Nanobody substitutions against a bacterial glutaredoxin

The target is a bacterial glutaredoxin: MKVNVIGSHLCTDTLYALVKLKDKKIEVEFEDISSSFPSLKAFLKARENNPIYNNVKKNGGIGIPFFTLEDGTRTFELDEVLKKIMED

The starting nanobody, numbered sequentially along its chain, is: QVQLVESGGGVVQAGGSLRLSCAASGSTSGIVIMAWYRQAPGNVRRLVAAIRVSRGRTNYEDSVRGRFTISRDNAENTVSLQMNSLKPEDTAIYYCNVEQLSPSGTEVDNSWGQGTQVTVSS

Predicted complex (target, then binder):
Amino acid sequence: MKVNVIGSHLCTDTLYALVKLKDKKIEVEFEDISSSFPSLKAFLKARENNPIYNNVKKNGGIGIPFFTLEDGTRTFELDEVLKKIMED
Amino acid sequence: QVQLVESGGGVVQAGGSLRLSCAASGSTSGIVIMAWYRQAPGNVRRLVAAIRVSRGRTNYEDSVRGRFTISRDNAENTVSLQMNSLKPEDTAIYYCNVEQLSPSGTEVDNSWGQGTQVTVSS
Repeated sequence: MKVNVIGSHLCTDTLYALVKLKDKKIEVEFEDISSSFPSLKAFLKARENNPIYNNVKKNGGIGIPFFTLEDGTRTFELDEVLKKIMED
Repeated sequence: QVQLVESGGGVVQAGGSLRLSCAASGSTSGIVIMAWYRQAPGNVRRLVAAIRVSRGRTNYEDSVRGRFTISRDNAENTVSLQMNSLKPEDTAIYYCNVEQLSPSGTEVDNSWGQGTQVTVSS
């Protein structure tokens, strides 16, 4: 299973998620928005245009980490990702 | 290293209430989750409630949902567990737990308190 993580190496929640996903026999792809302007710009464009970010924007949050799984799961919740991995 | 000190345990009659408190001291940067576990005699230690530091999101074991409330004080790195409508089956040693990201950001460390006894008599 492949998991895409959009986040930042400056974000404690992102780093925690990366550690918890390590050694789960999954491929983790990390998009670090603090490491490149293209990654940051792509994230900001997605955040602007995707309704999943509506509550995040309303509450003044950044919206990281954000998880996308091969099965189409898209979530801010690491616990949901971990549960899906265990179901496999 | 984080040191955890629990308080607030004791003996109470069924239907009563107790409030547990846990103070974290030492190297407290990087704390991600603060939680309460419990262990009844002859059983494994099990999660009771957890709270995420950054977003305040809470999680509860089904048997305590609606009766117990976990809360955190950012300024003092203190987590509390308000336990209402206590039942004899809530009798256990309650442990404070902290999950903390290592300074390098590559490992998660678990720290545990010494435990505090909660006894609910019927």

All structures and binding effects described here come from computation, not measurement.

The first step, Arg57→Glu in the nanobody's CDR2, leaves predicted binding about the same, and the starting design remains the baseline. Arg57 lies against target Glu77 and forms a salt bridge with it, whereas glutamate puts like charges side by side. That the reversal is tolerated suggests this ion pair contributes little.

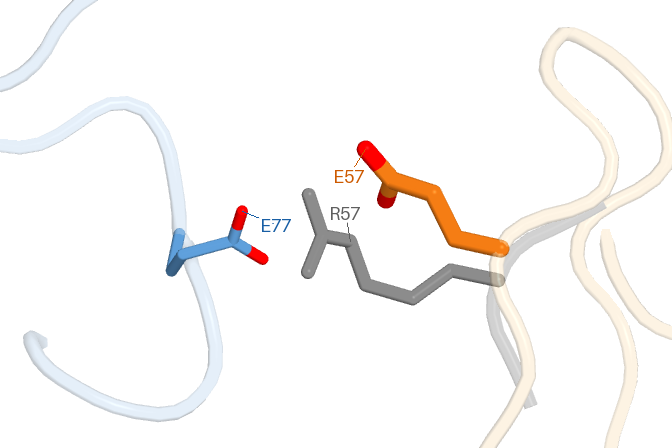
Arg57→Glu beside target Glu77, with the old side chain in gray, the new one in orange and the target in blue. Dashes in these pictures mark polar contacts in a single prediction; the text counts only contacts that most of the models share.

Val32→Trp + Arg57→Lys is predicted to weaken binding greatly and is dropped. In the baseline, Val32 of CDR1 rests against the ring of Tyr16, on a target helix. The variant cannot be placed reliably, so its contacts are unknown. Lysine keeps the charge at a position that tolerated reversal, which makes the bulky tryptophan the likelier cause.

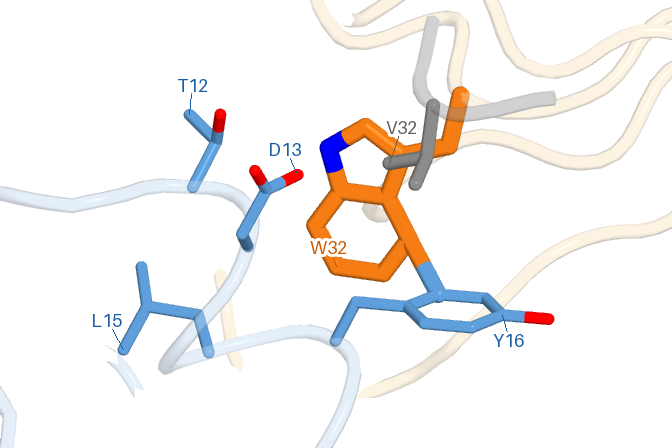
Val32→Trp near target Thr12, Asp13, Leu15 and Tyr16.

With Val32→Tyr + Arg57→Tyr, the predicted effect is strongly negative, and the baseline stands. Rings replace both the valine at target Tyr16 and the arginine at target Glu77, and again no dependable binding mode emerges. The shared feature of these two variants, an aromatic at position 32, hints at limited room there.

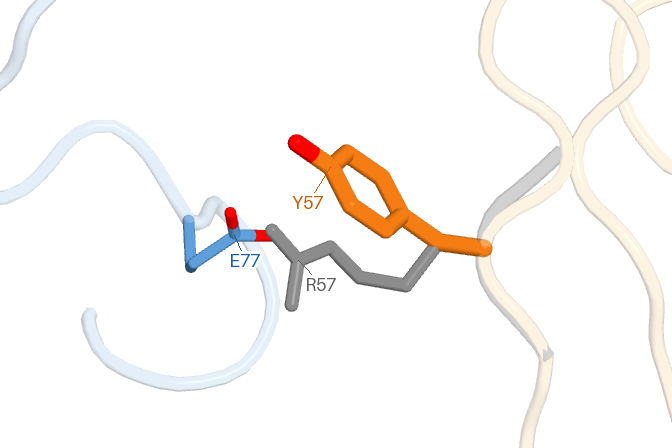
Arg57→Tyr near target Glu77, with the variant laid onto the earlier design's pose.

Ile33→Arg + Thr106→Gln is predicted to strengthen binding and becomes the baseline. In CDR1, Ile33 sits against target Tyr16, which the arginine only grazes, but nanobody Arg52 now settles against that ring. In CDR3, glutamine remains as marginal to target Val19 and Lys22 as threonine was. The benefit may come from rearrangement around Tyr16, though neither substitution can be credited alone.

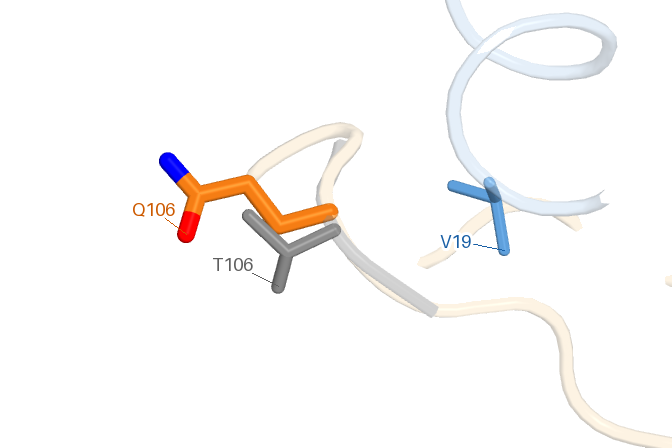
Thr106→Gln near target Val19.

Val32→Trp + Glu99→Tyr comes out far behind in the prediction and is discarded. Glu99 of CDR3 lies along target Tyr16, hydrogen-bonds to it and pairs with target Lys20. Tyrosine cannot supply that negative charge, and tryptophan again enlarges position 32. Either could explain why the model finds no convincing arrangement.

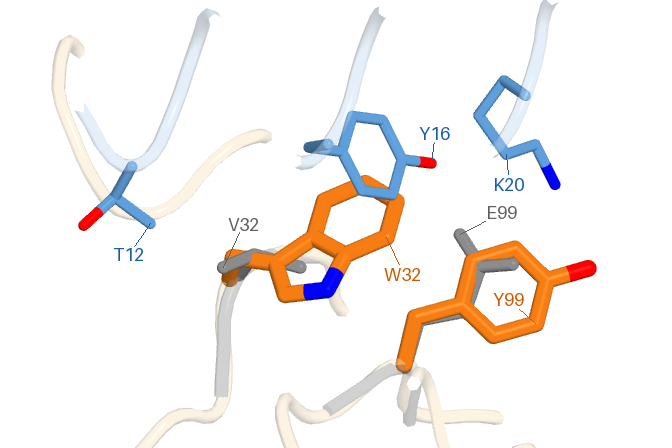
Glu99→Tyr + Val32→Trp near target Thr12, Tyr16 and Lys20, with the variant laid onto the earlier design's pose.

Ser54→Tyr + Gly105→His gives a poorer predicted binder and is not kept. In CDR2, Ser54 hydrogen-bonds to target Asp13, whereas tyrosine merely leans on it. In CDR3, histidine reaches target Leu15, which glycine hardly met, and nanobody Arg55 gains a hydrogen bond to the backbone of target Ile64. These additions may not repay the loss of the serine's bond or of glycine's backbone freedom.

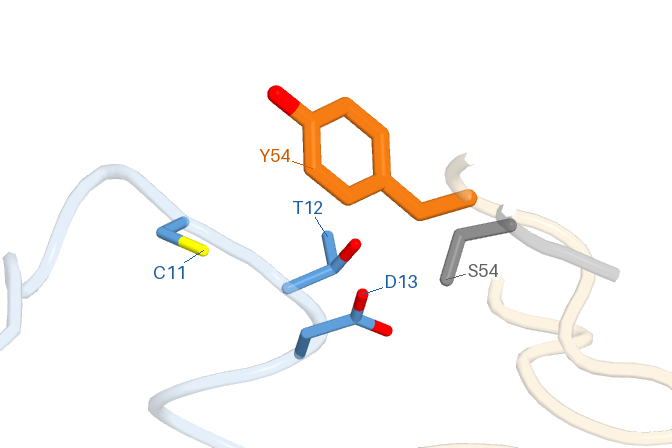
Ser54→Tyr near target Cys11, Thr12 and Asp13.

Arg33→Tyr + Val108→Leu is predicted to destabilize the complex severely, so the baseline is unchanged. Val108 of CDR3 nestles against target Tyr16 and Val19, about a helical turn apart. Leucine is longer and branches differently, and tyrosine removes a positive charge near Tyr16. With the variant's placement uncertain, the cause cannot be assigned.

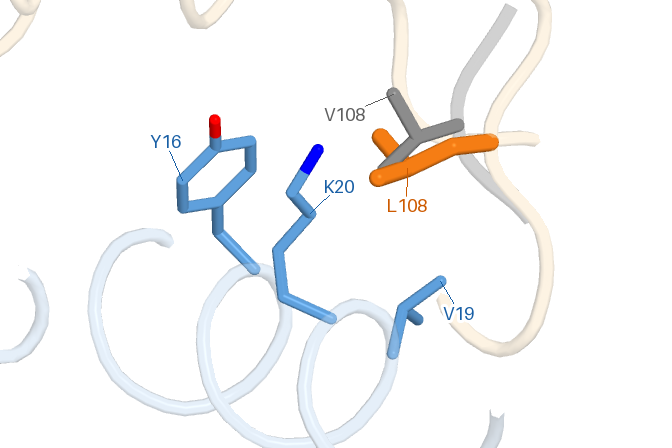
Val108→Leu near target Tyr16, Val19 and Lys20.

For Leu101→Phe + Val108→Tyr, the predicted effect is again strongly negative, and the pair is set aside. These CDR3 residues cover a nonpolar stretch of the target helix, Leu101 at Leu15 and Val108 at Tyr16 and Val19. The variant has no trustworthy modelled position, perhaps because two rigid rings fit less well than compact aliphatic side chains.

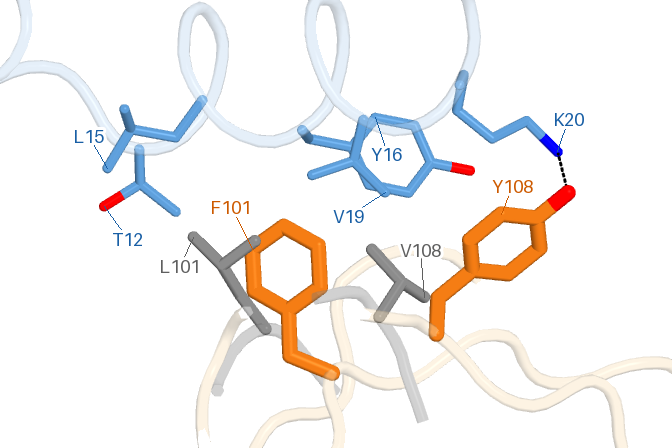
Leu101→Phe + Val108→Tyr near target Thr12, Leu15, Tyr16, Val19 and Lys20.

Glu99→Asp + Val108→Ile is predicted to weaken binding and is not carried forward. Aspartate keeps the hydrogen bond and close contact with target Tyr16 but, being one methylene shorter, loses the salt bridge to target Lys20. Isoleucine retains valine's contacts and also touches Lys20. The lost ion pair is a plausible cause, although the extra bulk may contribute.

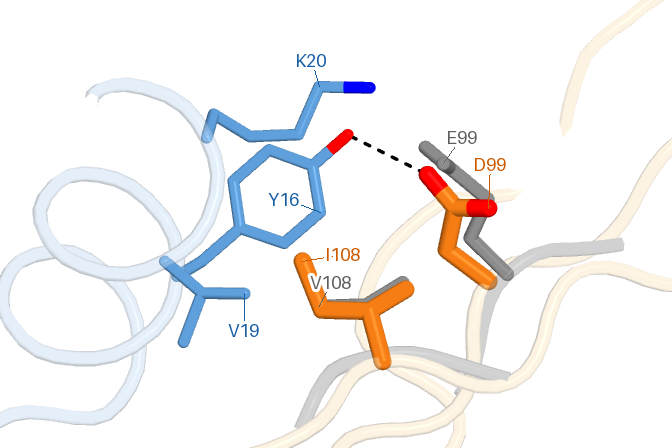
Val108→Ile + Glu99→Asp near target Tyr16, Val19 and Lys20.

Arg52→Pro + Val108→Phe makes a much poorer predicted binder and is rejected. Arg52 of CDR2 forms a salt bridge with target Asp13 and lies against target Tyr16. Proline has neither its charge nor its reach and constrains the backbone, while phenylalanine may crowd the site Val108 fills. The resulting complex is too uncertain to inspect for contacts.

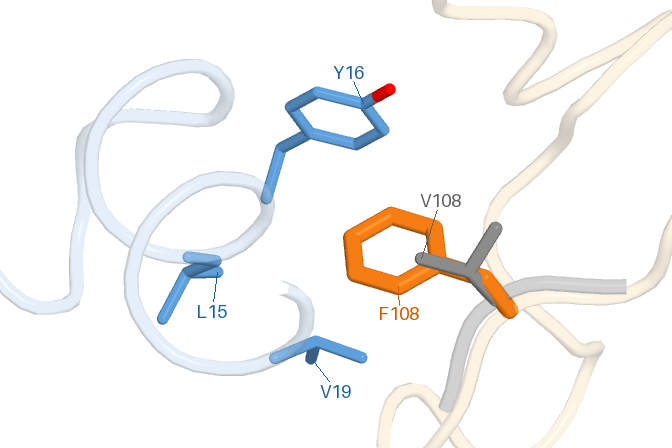
Val108→Phe near target Leu15, Tyr16 and Val19, with the variant laid onto the earlier design's pose.

Gly105→Phe + Val108→Leu comes out behind in the prediction, and the baseline holds. Gly105 only skims target Leu15 and Val19, next to the patch under Val108. Both substitutions add nonpolar bulk, yet no reliable binding mode results. Crowding or a changed CDR3 shape is possible.

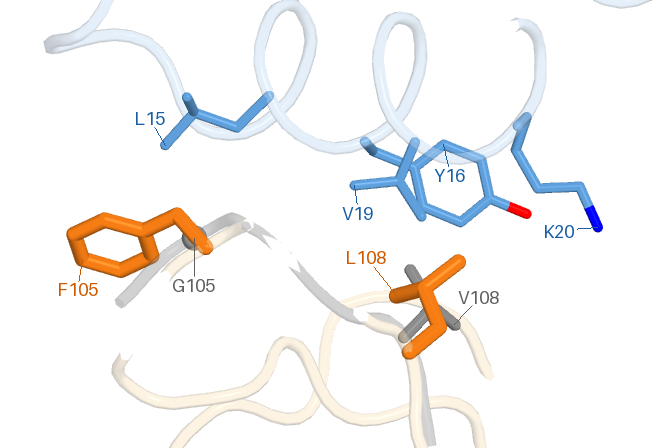
Val108→Leu + Gly105→Phe near target Leu15, Tyr16, Val19 and Lys20.

Ser54→Ala + Leu101→Arg is predicted to weaken binding sharply and is dropped. Alanine lacks the hydroxyl that bonds to target Asp13, and arginine puts a charge where leucine met the nonpolar target Leu15. Both are plausible liabilities, but the model cannot seat this variant with any assurance.

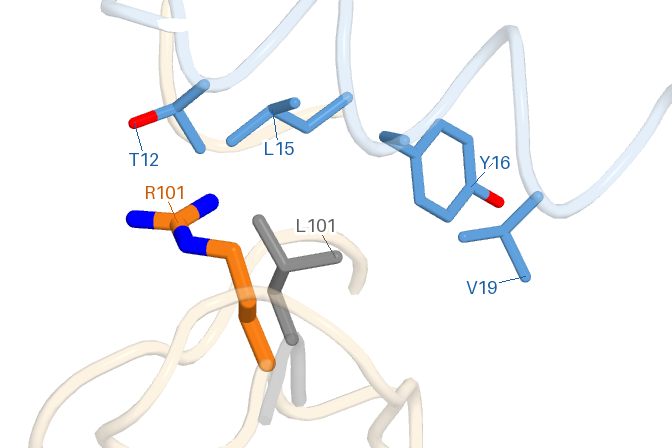
Leu101→Arg near target Thr12, Leu15, Tyr16 and Val19, with the variant laid onto the earlier design's pose.

Arg52→Tyr + Asn59→His, both in CDR2, is predicted to stabilize the complex and becomes the baseline. Tyr52 gives up the salt bridge to target Asp13 but stays against Tyr16, and it touches and hydrogen-bonds to Asp79 on another target helix. His59 also rests on Asp79, which asparagine scarcely reached, and nanobody Arg33 closes onto Tyr16. Together the pair seems to help by spanning two helices.

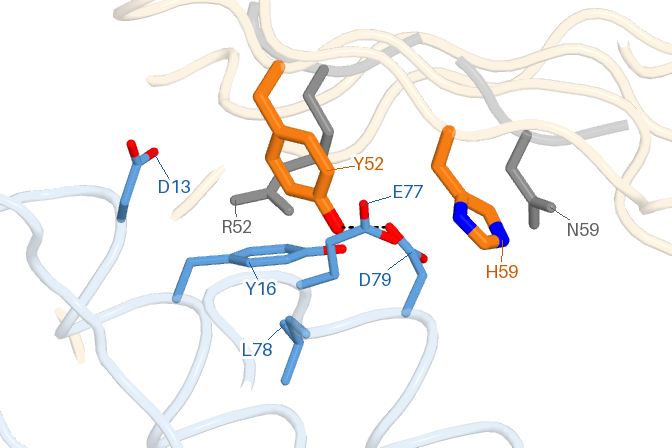
Arg52→Tyr + Asn59→His near target Asp13, Tyr16, Glu77, Leu78 and Asp79.

Arg55→Tyr in CDR2 has an essentially neutral predicted effect, and the baseline keeps its arginine. The salt bridge to target Asp13 gives way to a ring lying against the same residue. Either that contact compensates, or the ion pair adds little.

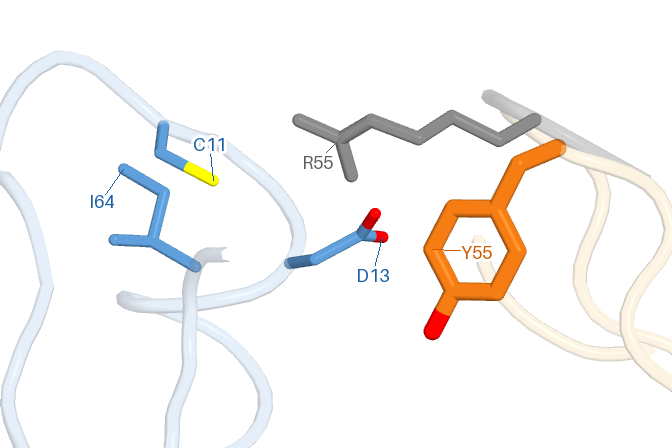
Arg55→Tyr near target Cys11, Asp13 and Ile64.

Asn110→Ser in CDR3 comes out far ahead in the prediction and is adopted as the baseline. Neither side chain makes a steady contact with the target, so direct interactions do not explain the gain. Elsewhere, framework Leu47 now meets target Asp79, and nanobody His59 hydrogen-bonds to target Glu77. The smaller residue may adjust the loop and, through it, how the whole nanobody sits.

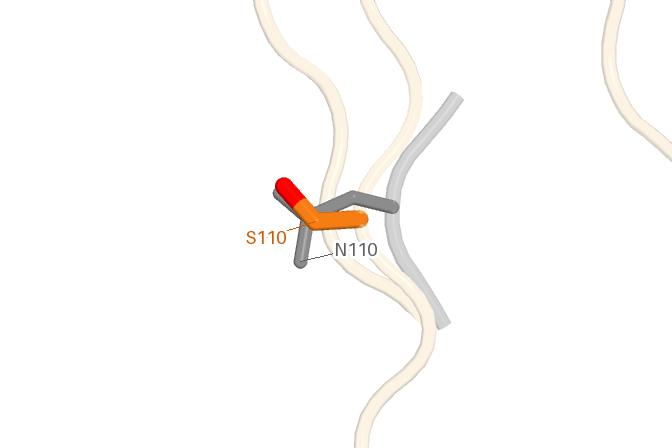
Asn110→Ser, with no target residue close enough to be drawn.

Ala50→Tyr in CDR2 is predicted to destabilize the complex greatly and is not kept. Alanine only brushes target Asp79, while tyrosine presses against it and adds a hydrogen bond. Nanobody Arg57 and Leu101 also gain contact with target Glu77 and Thr12, respectively. However, nanobody Arg33 loses both its salt bridge to Asp79 and its contact with Tyr16, and Leu47 leaves Asp79. The ring apparently displaces partners worth more than it brings.

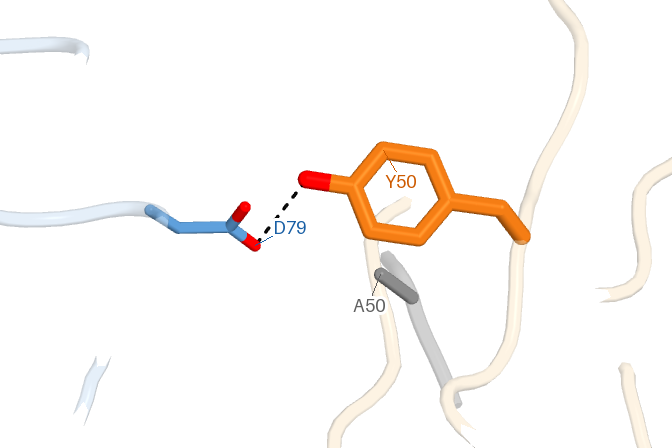
Ala50→Tyr beside target Asp79.

The best design overall carries Ile33→Arg + Arg52→Tyr + Asn59→His + Thr106→Gln + Asn110→Ser. It is a far better predicted binder than the starting nanobody, and its interface is modelled with confidence. Its sequence is: QVQLVESGGGVVQAGGSLRLSCAASGSTSGIVRMAWYRQAPGNVRRLVAAIYVSRGRTHYEDSVRGRFTISRDNAENTVSLQMNSLKPEDTAIYYCNVEQLSPSGQEVDSSWGQGTQVTVSS

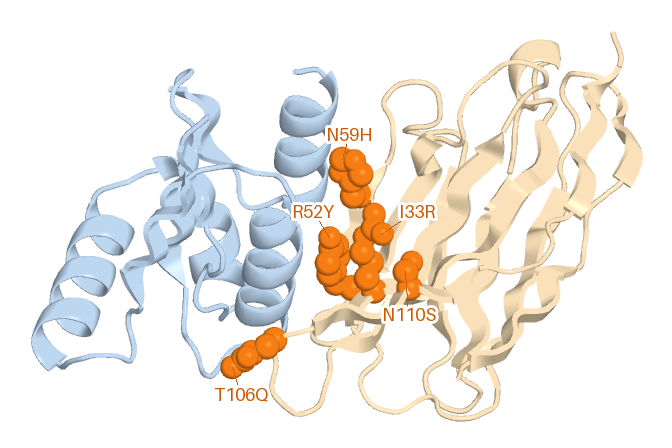
The final complex, with the target in pale blue, the nanobody in pale orange and the side chains that differ from the start as orange spheres.

The predictions favor a binder that surrounds target Tyr16 and reaches across to target Asp79. Along the Tyr16 helix, they favor compact aliphatic side chains: nanobody Val32 against Thr12 and Tyr16, Leu101 against Leu15, and Val108 against Tyr16 and Val19. Position 99 appears to need an acid long enough to engage both Tyr16 and Lys20, and position 54 a small hydrogen-bond donor for Asp13. These preferences are inferred from paired substitutions.

On the other side, the favored design gathers nanobody Arg33, Leu47, Tyr52 and His59 around target Asp79, with Arg33 supplying a salt bridge and Tyr52 a hydrogen bond, and both also contacting Tyr16. Nanobody His59 bonds to target Glu77, and framework Glu61 pairs with target Lys83. Positive charge at nanobody positions 55 and 57 seems dispensable, while serine at 110 is strongly preferred to asparagine despite making no steady contact. The predictions argue against added bulk at nanobody positions 32, 101, 105 and 108, and against a large ring at position 50, where a new hydrogen bond comes at the expense of the surrounding network.